Interviewer: What is the starting design, and how does it sit on its target?

The target, a DUF402 domain-containing protein from Paenibacillus: MKQKIANRPHWSRIVQKRYYQRNVNDDVFEGYVSFLCLDKVREPLFVQYAEERICIAADGYTWLMLFPANRHHSITVMLDTQDQVLQWYFDIIKHMELNDEGVPVIHDLYLDLVLLPGGSYHILDEEELQEALDNGTIGTEDYEMAVQELESVRQSIENGNNPYVLHVQKYVELLRECRSI

The starting antibody Fv: VH: DVQLQESGPSLVKPSQTLSLTCSVTGDSSTSGFSSWIRKFPGNRLEYMGYVLFNRFVNYNPSLKSRISITRDTSKNQYYLDLNSVTTEDTATYYCANQLNPYWGQGTLVTVSA VL: DIVLTQSPATLSVTPGNSVSLSCRASQSIGTSLHWYQQKSHESPRLLIKYADFRNSGIPSRFRGRGRGTRFRLSINSVETEDFGMYFCQQLKQTPLTFGGGTKLEIK

Here is the predicted structure of the unmutated complex.
Amino acid sequence: MKQKIANRPHWSRIVQKRYYQRNVNDDVFEGYVSFLCLDKVREPLFVQYAEERICIAADGYTWLMLFPANRHHSITVMLDTQDQVLQWYFDIIKHMELNDEGVPVIHDLYLDLVLLPGGSYHILDEEELQEALDNGTIGTEDYEMAVQELESVRQSIENGNNPYVLHVQKYVELLRECRSI
Amino acid sequence: DVQLQESGPSLVKPSQTLSLTCSVTGDSSTSGFSSWIRKFPGNRLEYMGYVLFNRFVNYNPSLKSRISITRDTSKNQYYLDLNSVTTEDTATYYCANQLNPYWGQGTLVTVSA
Amino acid sequence: DIVLTQSPATLSVTPGNSVSLSCRASQSIGTSLHWYQQKSHESPRLLIKYADFRNSGIPSRFRGRGRGTRFRLSINSVETEDFGMYFCQQLKQTPLTFGGGTKLEIK
């Protein structure tokens, strides 16, 4: 089971970064909002989703991360240099916790959903979840929870009422405030 | 800045379909959120629904069987179709971005025989 | 549907005085409430986002407050350009309903 730390302390691609974090308790969620500003990277990062190739990390890009407490998902919104959304990346997680420095850490349950601004979405790493169950890395309870949480996320997108998609601009505006300090 | 402009007929007969177009210029919205709102005589506002990314719709349940909202990003336009209209559908119709302060000027549509 | 009840329906005020407009939600909406102004023959203008955040270009005399089910819009030292209709809208749950409005008029 992978761990991801919000400020990406071991990611060698990032040459220069800024990190901002806020505790939030609003109607979208209660938890943390993090902004990882990728001021300088060694090389751009491209990802391929079927027929679409997207740059998700480059100089001046920002990763806007939402960490709902007591939920089984977290969201990374990749923003370009103009703060336009490149993708919503939904991680299915066992839980989120803070490390000793107060930075969010997620315990990843393999399944991911990626929503693109054109309205296509892709479910990732189903094979990794199955392999983890088959080799005993996770139990049936974790497996079933991950599948149910993914389906819940997918349904909220299909119904047009996913709150992290609807309210993304709220957190983009918060990012702009953080940068102006 | 983003500008929105409604266009379509000002008079529609009962039982027909009301079809409106919203033309958008300067849109840099990150949400892909395209909505319709109407204002009845007497200043009551009703949220009709939206389409997200040309695909994911959310309609007011009171209109669900009659409403369709679609978007054409190649023309930077989106559309309202409201079927089987009655005189109670007489209203000023606005297009708007829900997460952006931009509204169109509004177009009055009268439903009358 | 979440019902928004605005009060008073009409509020008469002499320019220079301050006013407070009320919006009450039928259930908790957190801070997911917008305030709009609509003057005669104009489209609605967004004043306040998410209960208390002024939209770009909105004068500081406009202030929003509230959380949960009770919200207020305050206008300090009303100017003649402020007369018109004021609407609240909730963004918590679809359909994204509006309040019935408060008419602000000259006394």

Designer: All the structures and outcomes here are computed, and none is measured. Numbering runs sequentially along each chain. Heavy CDR-H2 covers a patch of target strands, loops and helices that includes W88, G119, Y121, E158 and G160, while heavy F33 and L99 rest against target L166. The light chain meets target D27 in a loop, and H167, K170 and E173 on a helical stretch. Each trial is compared with the parent, the best design so far.

Interviewer: The first trial is heavy N100D, in CDR-H3. Is predicted binding increased, decreased or unchanged?

Designer: Essentially unchanged, so the parent stays. The asparagine has no lasting contact with the target. The aspartate puts a negative charge near target E173, while heavy L99 gains contact with target H167. Either both effects are small or they offset each other.

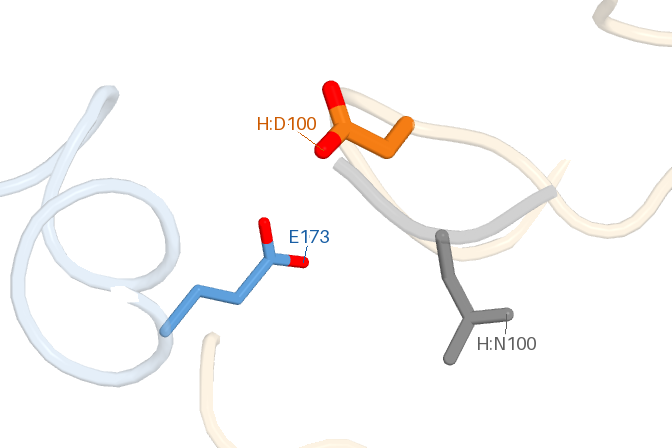
Heavy N100D near target E173, with the old side chain in gray, the new one in orange and target residues in blue. Throughout, dashed lines are the polar contacts of just the one model drawn; the discussion ignores those that don't recur across predictions.

Interviewer: Is binding expected to be worse or better with light K92R, in CDR-L3?

Designer: Worse. Both residues hydrogen-bond to the backbone of target D27. Elsewhere, heavy N58 gains a hydrogen bond to target N161, and heavy Y50 loses its packing against target G160. The bulkier arginine may nudge the fit, but its own contacts don't explain the decline.

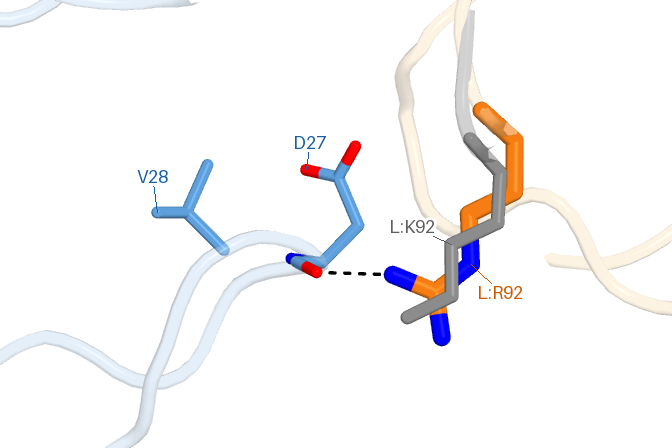
Light K92R beside target D27 and V28.

Interviewer: Does heavy R55E, in CDR-H2, impair predicted binding?

Designer: Yes, severely. The arginine forms a salt bridge with target E158, hydrogen-bonds to the G119 backbone and lies against Y121. With glutamate, the antibody can't be placed reliably. I infer that reversing the charge turns attraction to E158 into repulsion and removes the hydrogen-bond donor too.

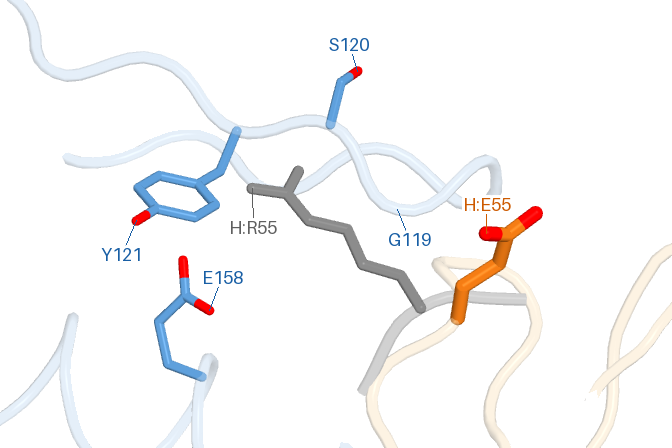
Heavy R55E laid onto the parent's pose, with target G119, S120, Y121 and E158.

Interviewer: How would you classify the effect of heavy F56L, next door?

Designer: Predicted binding is greatly decreased. The phenylalanine nestles among target G119, Y121, I157 and E158, spanning a strand and a helix. The leucine variant has no dependable pose. Leucine is still hydrophobic, but it probably lacks the reach and flat face to fill that space.

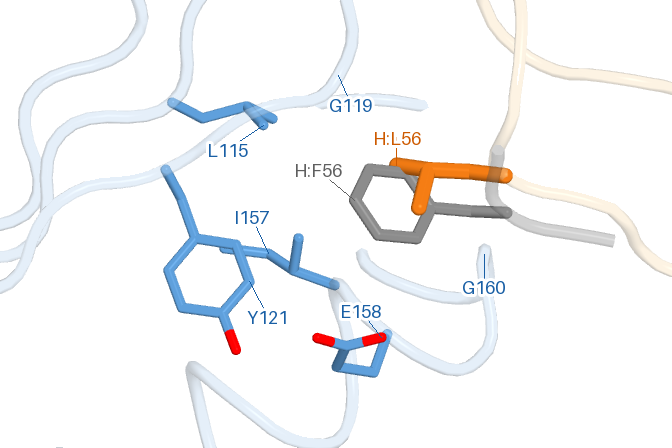
Heavy F56L among target L115, G119, Y121, I157, E158 and G160.

Interviewer: Is light Y50T, in CDR-L2, worse or better?

Designer: Much worse, in the prediction. The tyrosine hydrogen-bonds to target H167 and packs against both H167 and K170. With threonine, no convincing complex emerges. It keeps a hydroxyl, but on a side chain that is probably too short to reach the helix.

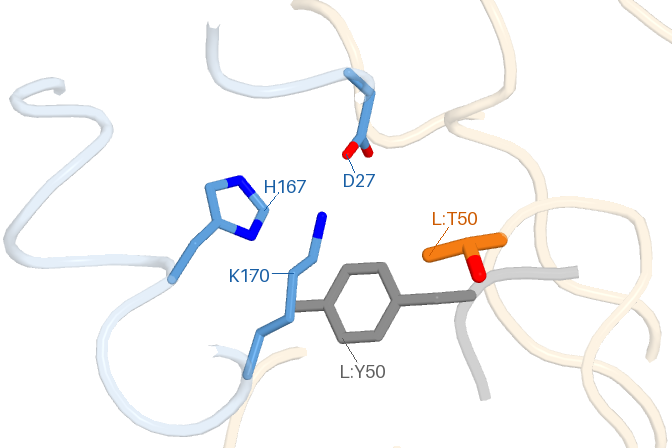
Light Y50T with target D27, H167 and K170.

Interviewer: The heavy chain has its own Y50, in CDR-H2. Does heavy Y50F impair binding?

Designer: Yes, binding is predicted to weaken. The tyrosine hydrogen-bonds to the backbone of target G160 and touches G160 and L166. Phenylalanine keeps only the G160 packing. Heavy N58 and light T94 gain hydrogen bonds to target N161, but these apparently don't make up for the missing hydroxyl.

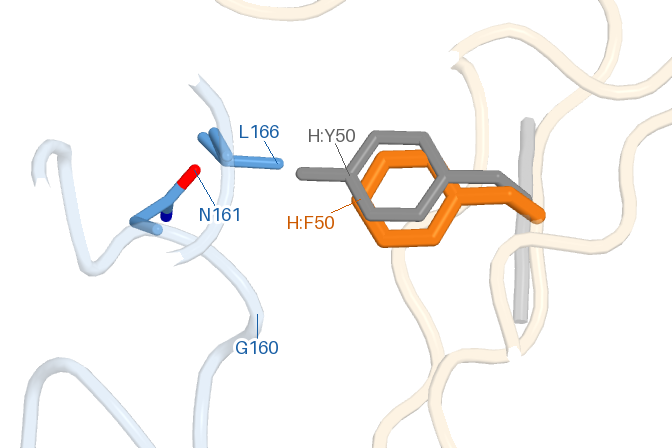
Heavy Y50F with target G160, N161 and L166.

Interviewer: With heavy R55Y, is binding increased, decreased or unchanged?

Designer: Sharply decreased, by prediction, with no trustworthy pose. Tyrosine could in principle pack against target Y121 or donate a hydrogen bond, but it can't replace the salt bridge to E158. Since a neutral residue fares badly too, repulsion alone is unlikely to be the problem. Arginine's charge and reach seem to matter.

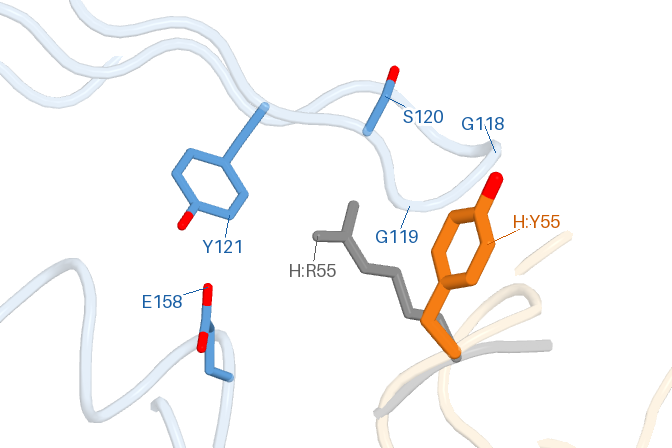
Heavy R55Y with target G118, G119, S120, Y121 and E158.

Interviewer: Is light Y50L worse or better for binding?

Designer: It is predicted to be far worse, and the antibody's placement becomes uncertain. Leucine offers hydrophobic bulk, but has neither a flat ring to lay against target H167 and K170 nor a hydroxyl for H167. Hydrophobicity alone appears insufficient here.

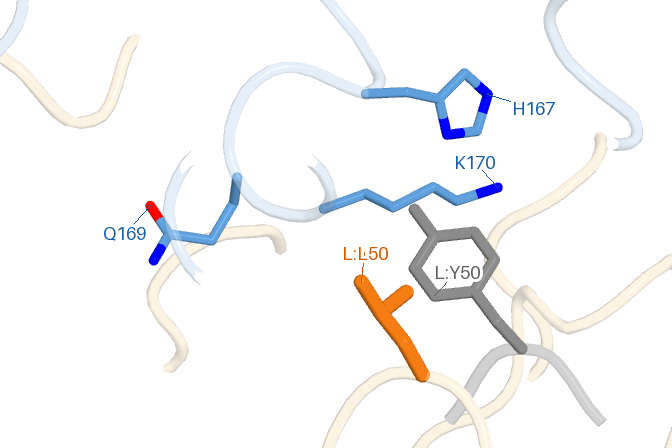
Light Y50L with target H167, Q169 and K170.

Interviewer: Does light S32L, in CDR-L1, impair binding?

Designer: No, it improves predicted binding, and this variant becomes the parent. The serine hydrogen-bonds to target D27, whereas leucine packs against D27 and V28. D27 also finds other partners, a hydrogen bond from the light G30 backbone and a salt bridge with light K92. The likely benefit is more buried surface while the aspartate's polar needs are still met.

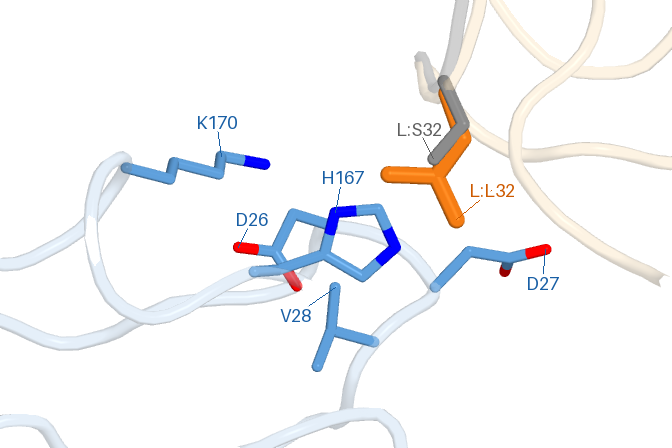
Light S32L with target D26, D27, V28, H167 and K170.

Interviewer: On that parent, how do you classify light L91G, in CDR-L3?

Designer: As a large decrease in predicted binding. The leucine hydrogen-bonds to target H167 through its backbone, while glycine only grazes H167. Light Y50 loses its own bond to H167, and heavy L99 comes away from target L166, though heavy R55 gains packing on target Y121. Glycine could make the same backbone bond, so the leucine side chain probably holds the loop and its neighbours in position.

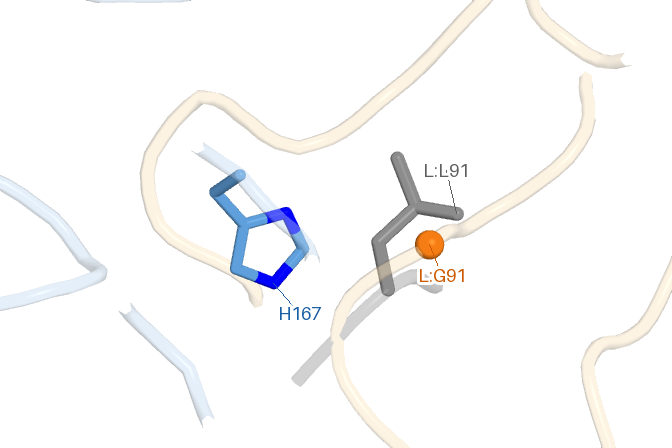
Light L91G beside target H167.

Interviewer: Is binding worse or better with heavy F53L, in CDR-H2?

Designer: Better, in the prediction, so it joins light S32L in the parent. The phenylalanine touches target W88, P117, G119 and V165. Leucine keeps W88 and P117 and trades the others for L115. Heavy T30 gains hydrogen bonds with target Q84 and V85, and heavy L52 meets target G160. The smaller, branched side chain may suit this hydrophobic hollow and let the neighbouring loop settle closer.

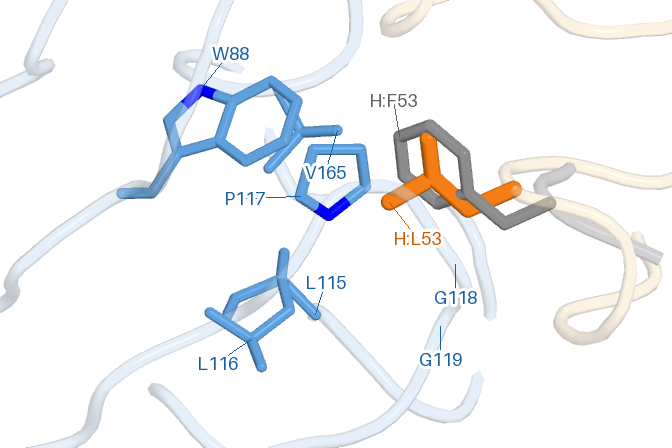
Heavy F53L among target W88, L115, L116, P117, G118, G119 and V165.

Interviewer: Does light Y50F impair binding?

Designer: Yes, predicted binding falls. Phenylalanine still lies against target K170, but both the hydrogen bond and the packing with H167 disappear. The drop is milder than with threonine or leucine on the earlier parent, which suggests that the ring supports the pose and the hydroxyl secures H167.

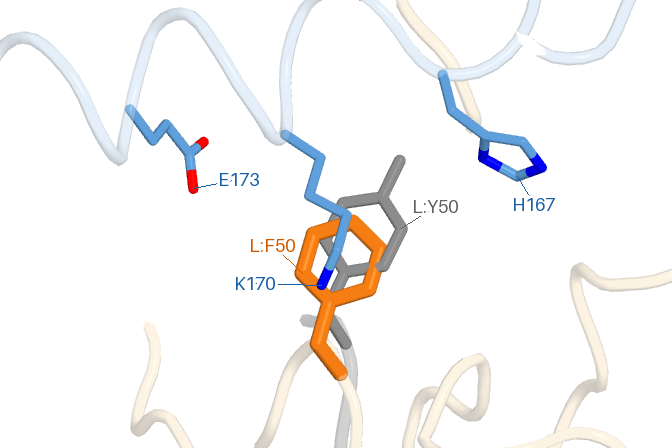
Light Y50F with target H167, K170 and E173.

Interviewer: With heavy T30R, in CDR-H1, is binding increased, decreased or unchanged?

Designer: About unchanged in the prediction, and the parent stays. Both residues touch target P117 and bond to Q84 through their backbone. Arginine gives up threonine's side-chain hydrogen bonds to Q84 and the V85 backbone, and gains a salt bridge with target D80. It looks like an even exchange.

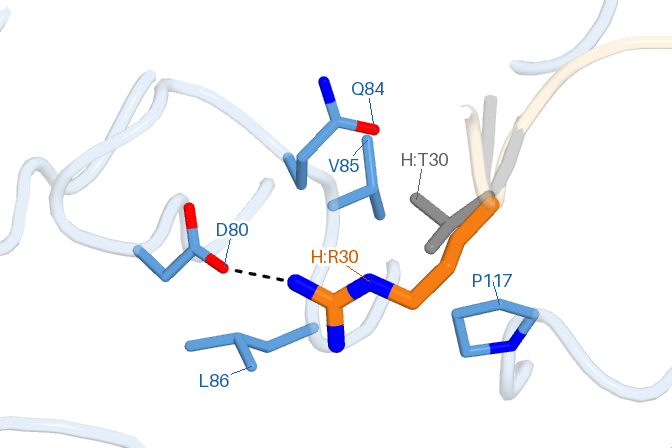
Heavy T30R with target D80, Q84, V85, L86 and P117.

Interviewer: Is light I29V, in CDR-L1, worse or better?

Designer: Neither; predicted binding is much the same, and the change isn't kept. Isoleucine and valine each just brush target D27, so removing one carbon has little to disturb at the interface.

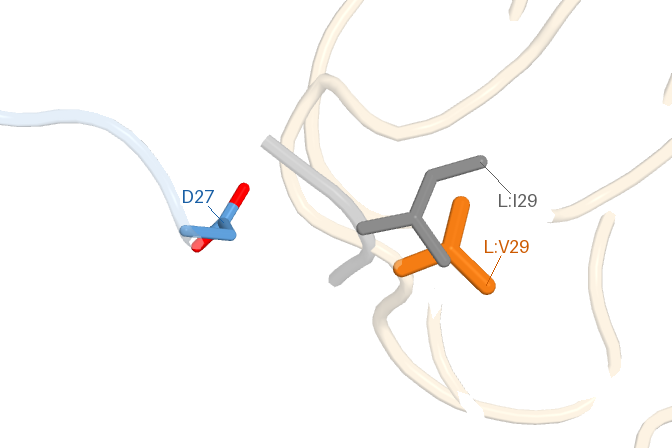
Light I29V near target D27.

Interviewer: Does heavy Y50P impair binding?

Designer: Yes, it is expected to. Proline loses the tyrosine's hold on target G160 and L166, and the antibody shifts. Heavy R71 now bonds to the target P117 backbone and light T94 to N161, but heavy T30 loses hydrogen bonds to Q84 and V85, and heavy R55 its bond to G119. As with phenylalanine, new bonds elsewhere don't seem to replace the anchor at G160.

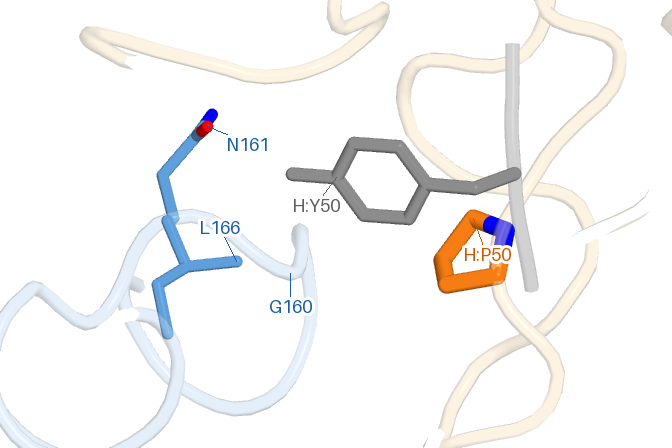
Heavy Y50P with target G160, N161 and L166.

Interviewer: How do you classify heavy N100D on the current parent?

Designer: Predicted binding is again about unchanged, and the parent stays. Neither residue keeps a regular contact with the target. Heavy L53 picks up target V165, while heavy T30 loses hydrogen bonds to Q84 and V85, which hints that those bonds aren't essential.

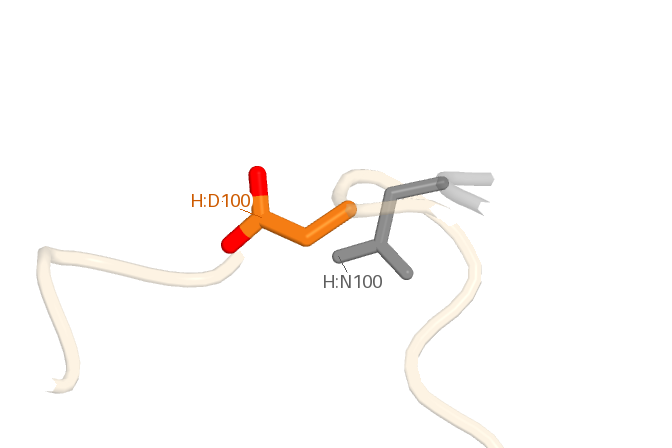
Heavy N100D, with no target residue close enough to be drawn.

Interviewer: And is heavy R55E worse or better on this parent?

Designer: Far worse, by prediction, and again there is no reliable pose. The parent's arginine still pairs with target E158 and bonds to the G119 backbone, and glutamate can do neither. The gains elsewhere don't appear to compensate.

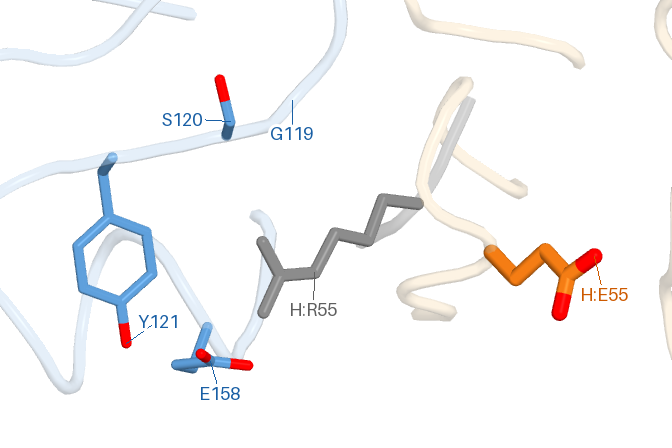
Heavy R55E laid onto the parent's pose, with target G119, S120, Y121 and E158.

Interviewer: Which design comes out best overall?

Designer: The one carrying light S32L and heavy F53L. It is predicted to bind far better than the start, and its modelled interface is confident.

Its sequences: VH: DVQLQESGPSLVKPSQTLSLTCSVTGDSSTSGFSSWIRKFPGNRLEYMGYVLLNRFVNYNPSLKSRISITRDTSKNQYYLDLNSVTTEDTATYYCANQLNPYWGQGTLVTVSA VL: DIVLTQSPATLSVTPGNSVSLSCRASQSIGTLLHWYQQKSHESPRLLIKYADFRNSGIPSRFRGRGRGTRFRLSINSVETEDFGMYFCQQLKQTPLTFGGGTKLEIK

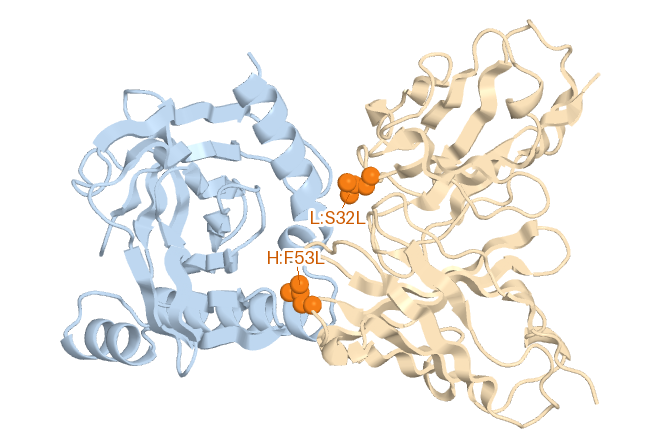
The whole final complex, with the target in pale blue, the binder in pale orange and side chains that differ from the start as orange spheres.

Interviewer: So what does this target want from a binder?

Designer: The predictions favor a firmly anchored CDR-H2. That means arginine at heavy 55 for target E158 and the G119 backbone, phenylalanine at heavy 56 between target Y121 and I157, and tyrosine at heavy 50 for the G160 backbone. On the light chain they favor tyrosine at 50 against target H167 and K170, with leucine at 91 apparently supporting that contact.

Leucine is preferred to phenylalanine at heavy 53, beside target W88, L115 and P117, and to serine at light 32, against target D27. Lysine beat arginine at light 92 on the starting design. Heavy 30, heavy 100 and light 29 tolerate the changes tried, without gaining from them.

The predictions argue against removing or reversing the charge at heavy 55, losing the ring at heavy 56, stripping the ring or hydroxyl from either Y50, and putting glycine at light 91.